Engineer: The target is LPS export ABC transporter periplasmic protein LptC from Gemmatimonadota: MRHASRVVVMALAALGAACQNSAPPVPVASRTILPDSANQMMFGVRFNLADNGLRRAELFADTAYMYDENTRTELRKVNATFFKQGTGEKDATMTSLQATYNTRLGSMEGRGKVVVISADGRKLETPQLRYDPAKNEISSDSAFVMTEGRRRSEGIGFTSDPDLKTIRVFRNWKASGERVPIPKQ

The starting nanobody, numbered sequentially like the target, is: QVQLQESGGGSVQAGGSLRLSCVASGSIFSILRTDWYRQAPGKQRELVAGITSGGRTTYGDFVKGRFTISRDNAKNTVYLQMDSLKPEDTAVYYCAALAFDQGGTLDRYWGHGTQVTVSS

In silico complex, binder last:
Amino acid sequence: MRHASRVVVMALAALGAACQNSAPPVPVASRTILPDSANQMMFGVRFNLADNGLRRAELFADTAYMYDENTRTELRKVNATFFKQGTGEKDATMTSLQATYNTRLGSMEGRGKVVVISADGRKLETPQLRYDPAKNEISSDSAFVMTEGRRRSEGIGFTSDPDLKTIRVFRNWKASGERVPIPKQ
Amino acid sequence: QVQLQESGGGSVQAGGSLRLSCVASGSIFSILRTDWYRQAPGKQRELVAGITSGGRTTYGDFVKGRFTISRDNAKNTVYLQMDSLKPEDTAVYYCAALAFDQGGTLDRYWGHGTQVTVSS
Repeated sequence: MRHASRVVVMALAALGAACQNSAPPVPVASRTILPDSANQMMFGVRFNLADNGLRRAELFADTAYMYDENTRTELRKVNATFFKQGTGEKDATMTSLQATYNTRLGSMEGRGKVVVISADGRKLETPQLRYDPAKNEISSDSAFVMTEGRRRSEGIGFTSDPDLKTIRVFRNWKASGERVPIPKQ
Repeated sequence: QVQLQESGGGSVQAGGSLRLSCVASGSIFSILRTDWYRQAPGKQRELVAGITSGGRTTYGDFVKGRFTISRDNAKNTVYLQMDSLKPEDTAVYYCAALAFDQGGTLDRYWGHGTQVTVSS
């Protein structure tokens, strides 16, 4: 895959930053969400999400906008991979149209057509999802649909690990299909 | 390849002061924030203070105005001024930086730590 343009864009901005700590970031081409201008805009970024040095996830975004003195980062076209503790193997993937990254807490909130797919083939869809790397936990207060083969379940609100093996549903759980487990309430 | 080096630790009597420094070097595109953490033996690592590239600061509750974080962008250095030190402040102090490297990857980098010991 040719992501060289992504790296080249970052390298061009880095060349400007190579004049050291006062160099301006890549200029914002347009405003996207707030009356305040973004402090910085970057293309083709990668985020490593960790807890005390333990790698939890890697996230790619097409575009990143930094706001509020770099305390909040808004991301577009997000693709994340969650890793199993101990082995480093892929545990699940997630995609969303946008996300917010909190630089102080290291947490992430995905929004817009959020899809999580476990390595074992479970799929969860929701409009909004939060990830806490300290707990290695995904959660939402929104409606969701989960499928595995012919099995389908839905509800409003959940917590789970990223591989969707131990999902806890808050309310309105409903399931159909062959041998669907009943989540805890 | 970003590297952090702490300095300025040492031994001091209760009520005394120390100034810690954290110098960042390597293939740095930009640093978004730098934090100081501490860890005493048998205890969990805890946030002491943090500062963003824009100058916004955060302090742990136990600091109670005794410590001040600041930065010098020209030197890629973040300082922690620690005043009115107490024996409870004895710990290894680590700096951590959230930074983009020259390859466009955001990651958190850690220093090796510097010991602070406060005598009664």

Analyst: All structures and binding effects here are computed predictions, not experimental measurements.

Engineer: In the binder's CDR3, Thr105 hydrogen-bonds to target Arg46 and rests against it. Does Thr105Ile retain less predicted affinity than the starting design?

Analyst: Yes, it retains less, so the start remains the parent. No reliable pose emerges, though losing the hydroxyl may matter.

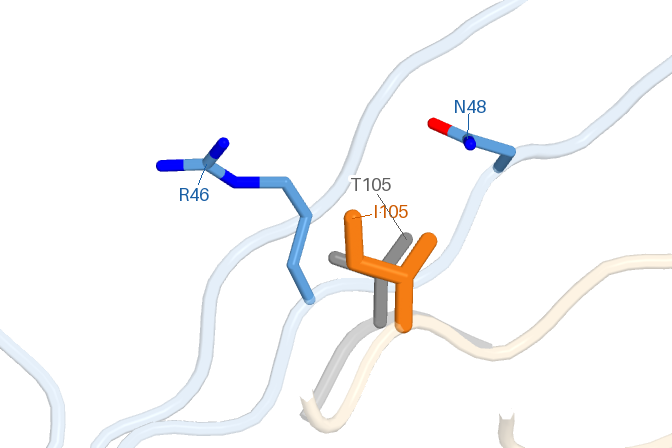
Thr105Ile is shown with target Arg46 and Asn48, the old side chain in gray, the new in orange and the target's residues in blue. The close-ups each come from a single predicted structure, whose polar contacts are dashed; the text follows the consensus of the predictions, so the two can differ.

Engineer: Phe29 in CDR1 leans on target Met42. Is Phe29Gly better, worse or a tie?

Analyst: Worse, by prediction, and its placement is uncertain. Removing the ring probably costs a hydrophobic contact with the methionine.

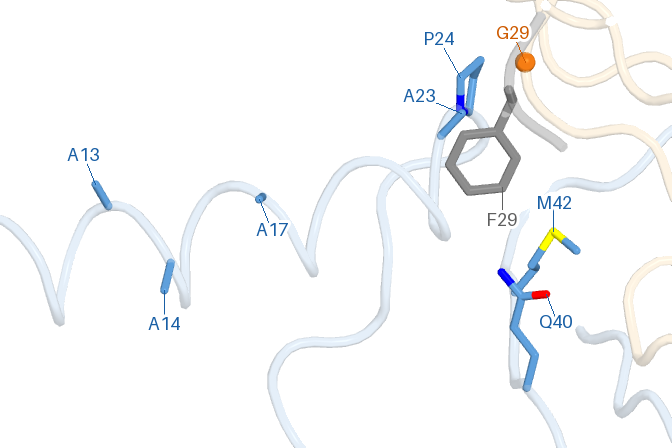
Phe29Gly is shown with target residues including Gln40 and Met42.

Engineer: Back at binder Thr105, bonded to target Arg46, should Thr105Lys be considered a gain-of-binding variant?

Analyst: No, it is predicted to lose binding. There is no dependable pose, but lysine, like isoleucine, lacks the hydroxyl, and it would also put positive charge beside an arginine.

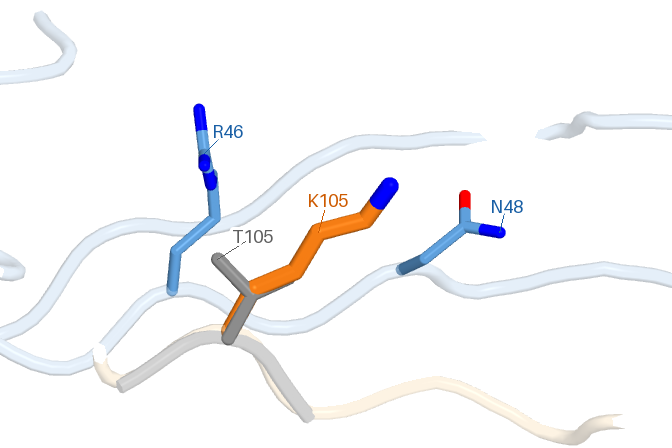
Thr105Lys is shown with target Arg46 and Asn48.

Engineer: Gly54 in CDR2 only grazes target Glu69. Does Gly54Asn sacrifice binding strength?

Analyst: No, predicted strength improves, and this becomes the parent. Asn54 lies against target Glu69 and Thr71, plausibly filling empty space. The binder shifts: its Ser30 replaces Ser53 in bonding to target Asn70, and its Leu98 leaves target Thr103.

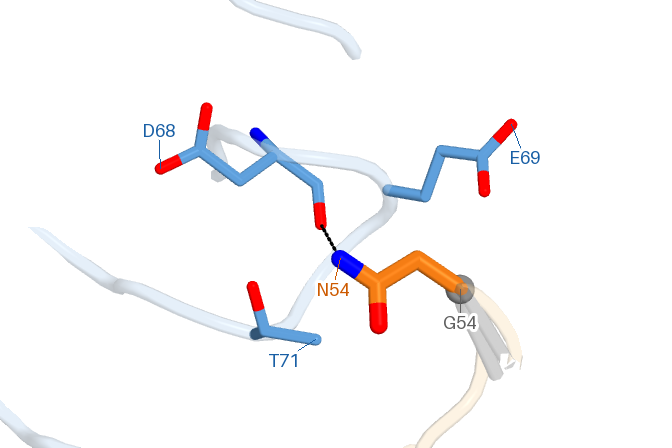
Gly54Asn is shown with target Asp68, Glu69 and Thr71, the old binder overlaid on the new pose.

Engineer: With that asparagine against target Glu69 and Thr71, does Asn54Arg retain less affinity than the parent?

Analyst: Yes, it is expected to retain less. Arginine keeps the Glu69 contact but not Thr71, and the pose moves, handing the bond with target Asn70 back from binder Ser30 to Ser53. It may be too long for this spot.

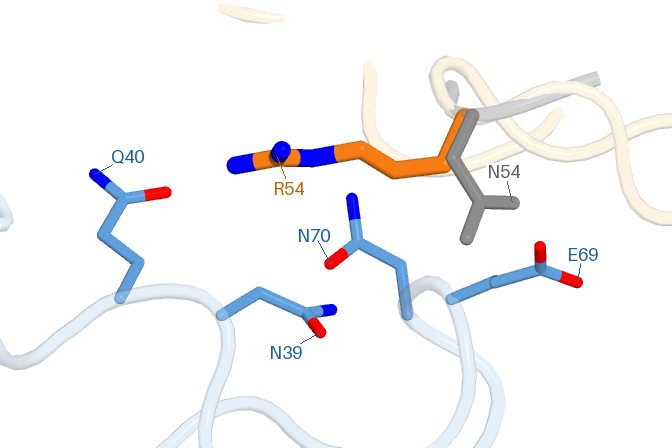
Asn54Arg is shown with target Glu69 and Asn70, the old binder overlaid on the new pose.

Engineer: Ser30 in CDR1 hydrogen-bonds to target Asn70. Tag Ser30Leu as better, worse or a tie.

Analyst: Better in the predictions, so it is carried forward. Leucine gives up the bond but nestles against target Met66 and Asn70. The added nonpolar contact seems to be worth more.

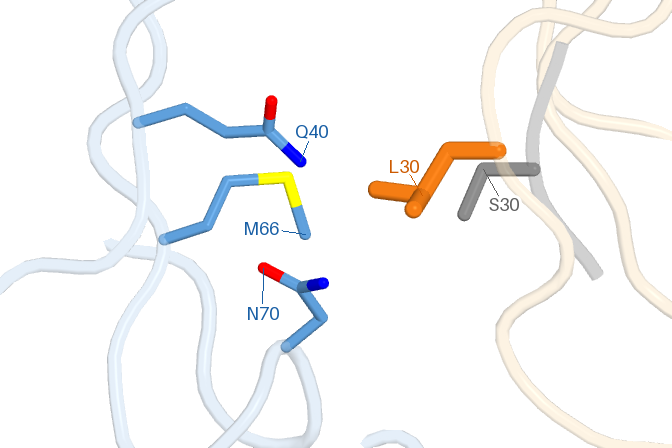
Ser30Leu is shown with target Gln40, Met66 and Asn70.

Engineer: In this parent, binder Thr105 simply rests against target Arg46. Is Thr105Gly a gain-of-binding variant?

Analyst: No, predicted binding falls sharply. Glycine hardly reaches Arg46, and the pose shifts. Taken with isoleucine and lysine, this suggests the site suits a compact polar side chain that still supplies contact.

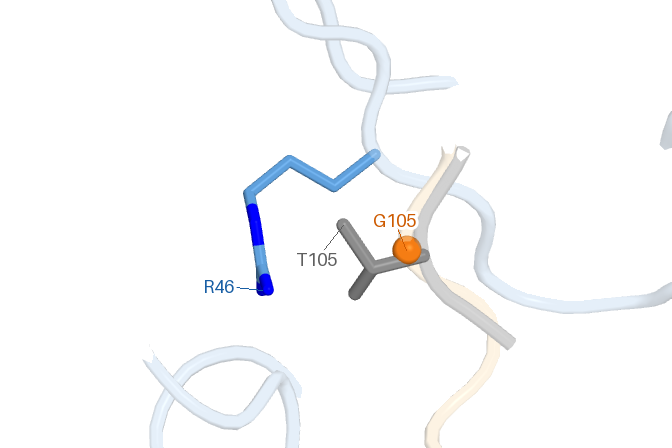
Thr105Gly is shown with target Arg46, the old binder overlaid on the new pose.

Engineer: Ser53 in CDR2 now hydrogen-bonds to the backbone of target Glu69. Does Ser53Arg sacrifice binding strength?

Analyst: Yes, modelled strength drops. Arginine lies against target Asn70 without the backbone bond, which probably depends on a short, well-placed polar group.

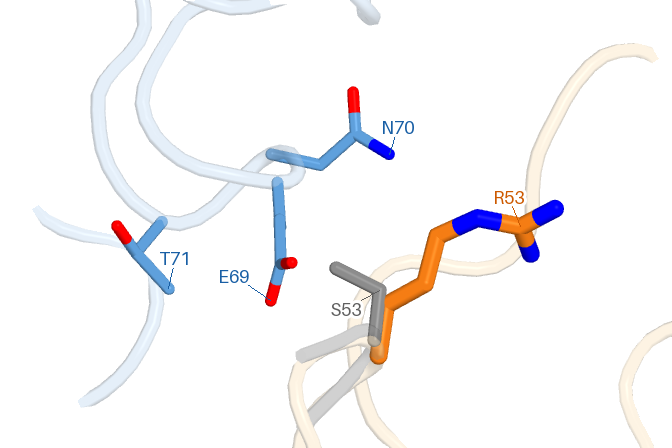
Ser53Arg is shown with target Glu69, Asn70 and Thr71.

Engineer: Binder Leu30 contacts target Met66 and Asn70. Does Leu30Pro retain less affinity than the parent?

Analyst: Yes, far less by prediction, with no trustworthy pose. Proline restricts the backbone and lacks leucine's reach, so it may distort CDR1 as well as lose contact.

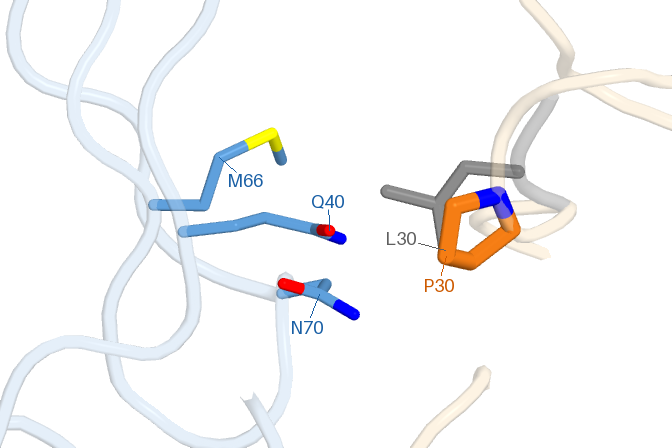
Leu30Pro is overlaid on the parent's pose, with target Gln40, Met66 and Asn70.

Engineer: Phe100 in CDR3 sits on target Met42, Val45, Phe47 and Met66. Is Phe100Asp better, worse or a tie?

Analyst: It is computed to be far worse, and cannot be placed with confidence. That target patch is hydrophobic, so covering it with a small charged group instead of a ring is likely costly.

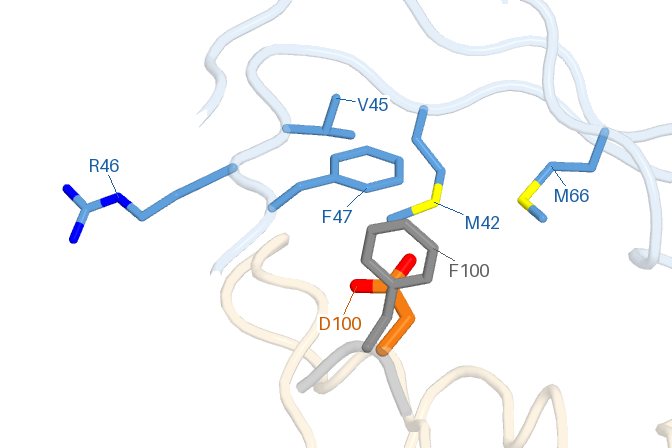
Phe100Asp is overlaid on the parent's pose, with target Met42, Val45, Phe47 and Met66.

Engineer: Arg56 in CDR2 lies close to target Arg104, which is also positive. Should Arg56Ser count as a gain-of-binding variant?

Analyst: Yes, it gains predicted binding and becomes the parent. Serine only brushes Arg104, so the benefit probably comes from relieving repulsion.

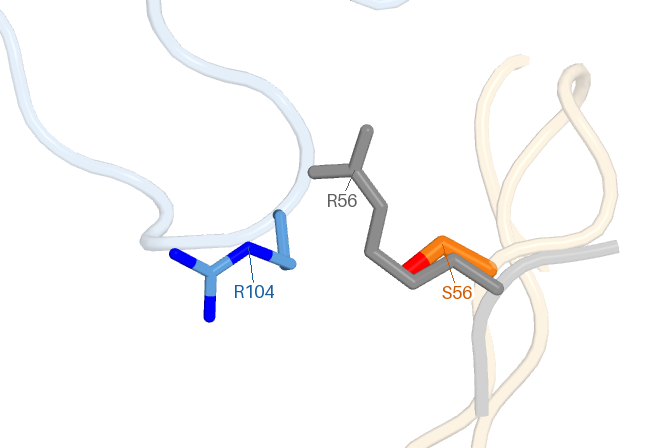
Arg56Ser is shown with target Arg104.

Engineer: Asp107 in CDR3 hydrogen-bonds to target Asn48 and fits against it. Does Asp107Ser sacrifice binding strength?

Analyst: Yes, predicted strength is sacrificed. Serine keeps a hydrogen bond but loses the packing, suggesting that the larger aspartate contributes more than the bond alone.

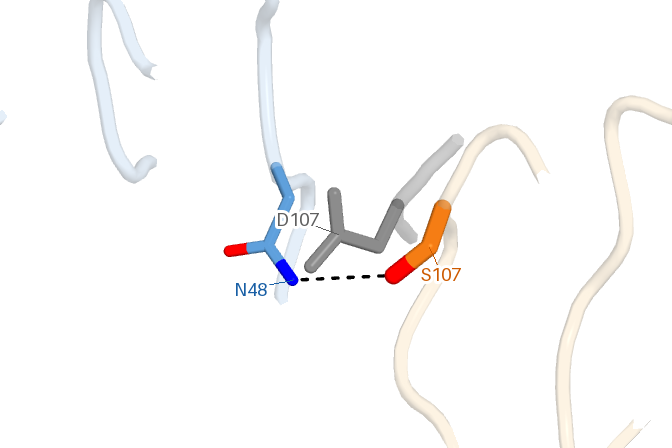
Asp107Ser is shown with target Asn48.

Engineer: Arg33 in CDR1 hydrogen-bonds to the backbone of target Arg104. Does Arg33Tyr retain less affinity than the parent?

Analyst: Yes, much less is predicted. Tyrosine lies against target Thr103 and Arg104 without that bond. The pose shifts, and among other changes binder Asn54 gains a bond to target Glu69 while binder Ser53 loses its own. Arginine's reach to the backbone may hold the binder in register.

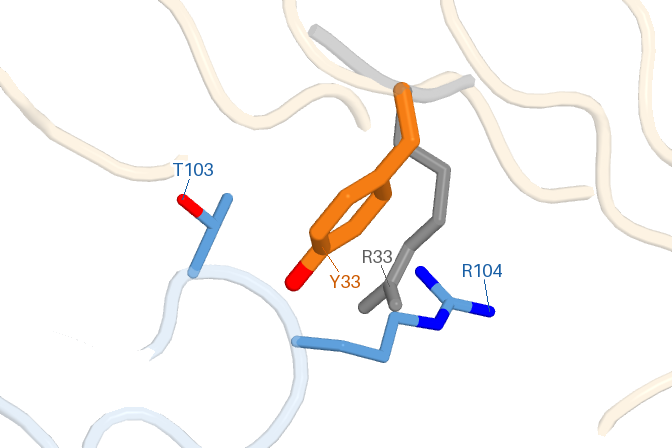
Arg33Tyr is shown with target Thr103 and Arg104, the old binder overlaid on the new pose.

Engineer: Binder Ser53 now bonds to the backbone of both target Glu69 and Asn70. Tag Ser53Phe as better, worse or a tie.

Analyst: Worse, as modelled. The ring touches Asn70 but makes neither bond, and binder Thr52 loses contact with target Arg104. As with arginine, bulk seems a poor substitute for the hydroxyl.

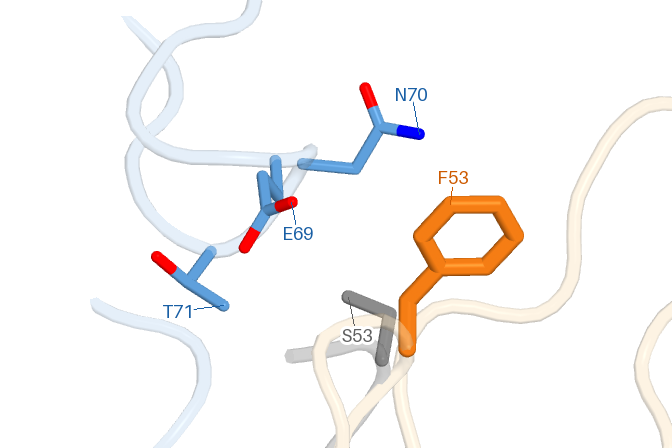
Ser53Phe is shown with target Glu69, Asn70 and Thr71.

Engineer: Thr52 in CDR2 rests on target Arg104. Is Thr52Leu a gain-of-binding variant?

Analyst: Yes, it is predicted to gain binding, and it becomes the parent. Leucine spans target Thr71 and Arg104, while binder Arg33 picks up contact with target Thr103. The longer nonpolar side chain probably fills this space better.

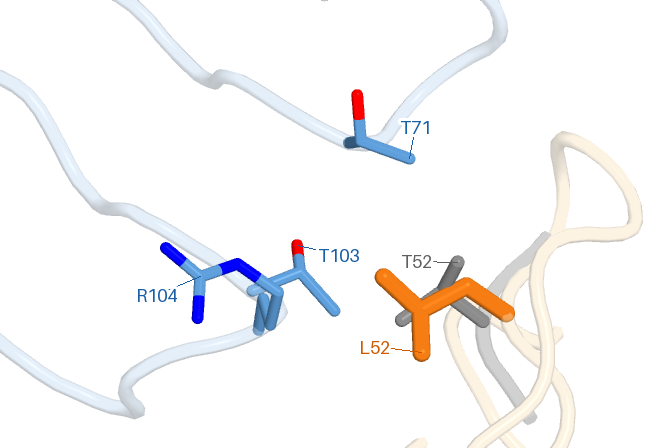
Thr52Leu is shown with target Thr71, Thr103 and Arg104.

Engineer: Leu106 in CDR3 pairs backbone to backbone with target Arg46 and Asn48, and its side chain meets target Phe47 and Tyr101. Does Leu106Asp sacrifice binding strength?

Analyst: Yes, the predicted loss is large, and no convincing pose remains. A charge against those aromatic rings is likely unfavorable and could unsettle the backbone pairing.

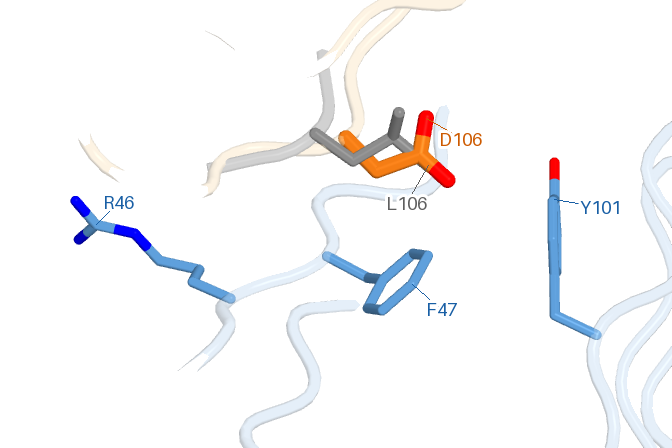
Leu106Asp is shown with target Arg46, Phe47 and Tyr101.

Engineer: Leu98 in CDR3 sits against target Tyr101. Does Leu98Tyr retain less affinity than the parent?

Analyst: Yes, its computed affinity is lower. The new ring only skims target Ala50 and Tyr101, and binder Arg33 loses its packing against target Thr103. A rigid ring may fit less snugly than leucine.

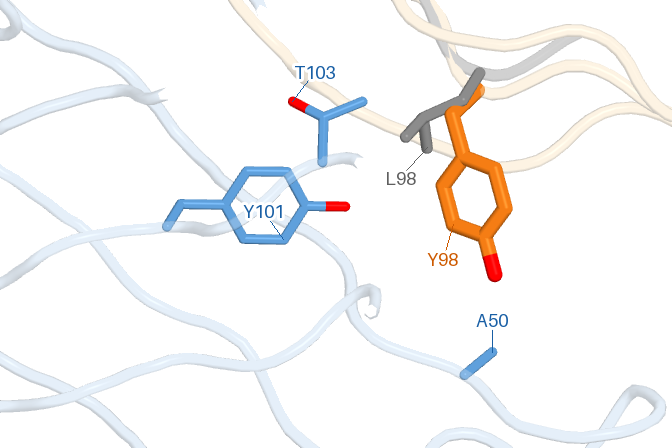
Leu98Tyr is shown with target Ala50, Tyr101 and Thr103.

Engineer: Returning to binder Leu106, against target Phe47 and Tyr101, is Leu106Tyr better, worse or a tie?

Analyst: Worse, by prediction. It keeps those contacts and the backbone pairing, and adds a hydrogen bond to Tyr101. Binder Leu52 gains contact with target Thr103, but binder Arg33 loses its hold there, and binder Leu98 leaves Tyr101. Disturbing these neighbors apparently outweighs the new bond.

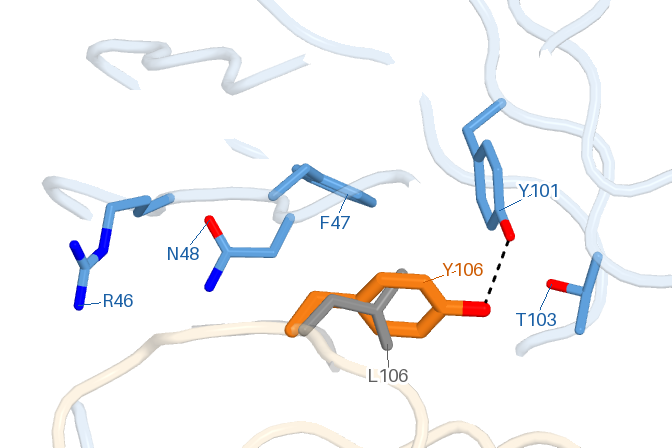
Leu106Tyr is shown with target Phe47, Tyr101 and Thr103.

Engineer: Which design comes out best overall?

Analyst: Ser30Leu/Thr52Leu/Gly54Asn/Arg56Ser, which is predicted to bind far better than the start and has a confidently modelled interface. Its sequence is: QVQLQESGGGSVQAGGSLRLSCVASGSIFLILRTDWYRQAPGKQRELVAGILSNGSTTYGDFVKGRFTISRDNAKNTVYLQMDSLKPEDTAVYYCAALAFDQGGTLDRYWGHGTQVTVSS

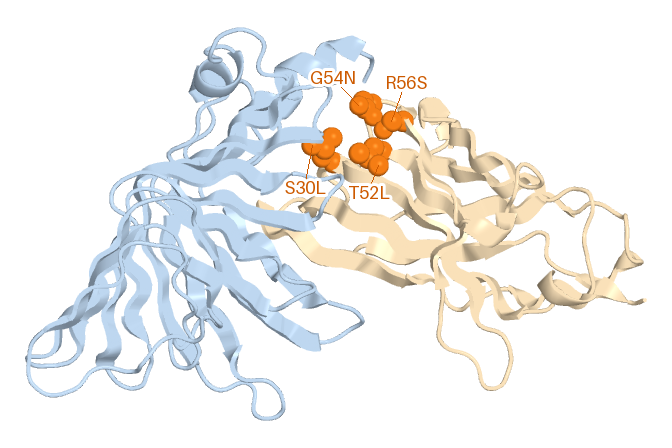
The whole final complex is shown with the target pale blue, the binder pale orange and the mutated side chains as orange spheres.

Engineer: What does this target want from a binder?

Analyst: The predictions favor a CDR3 that pairs with the target strand at Arg46 and Asn48 through the backbones of binder Gly104 and Leu106. Hydrophobic binder side chains support it: Phe100 on the target's Met42, Val45, Phe47 and Met66 patch, and leucines at 98 and 106 against target Tyr101. Compact, polar Thr105 and Asp107 complete that loop.

In CDR1 they favor Phe29 and Leu30 on the target methionines, and Arg33 bonding to the backbone of target Thr103 and Arg104. In CDR2 they favor Leu52 and Asn54 against target Thr71, a small hydrogen-bonding Ser53, and a neutral serine at 56.

They disfavor aspartate at binder positions 100 and 106, glycine at 29 and 105, proline at 30, and arginine at 54 or 56. Larger side chains at 53 and 105 also fare poorly, as does tyrosine at 33, 98 or 106, even where it adds a hydrogen bond.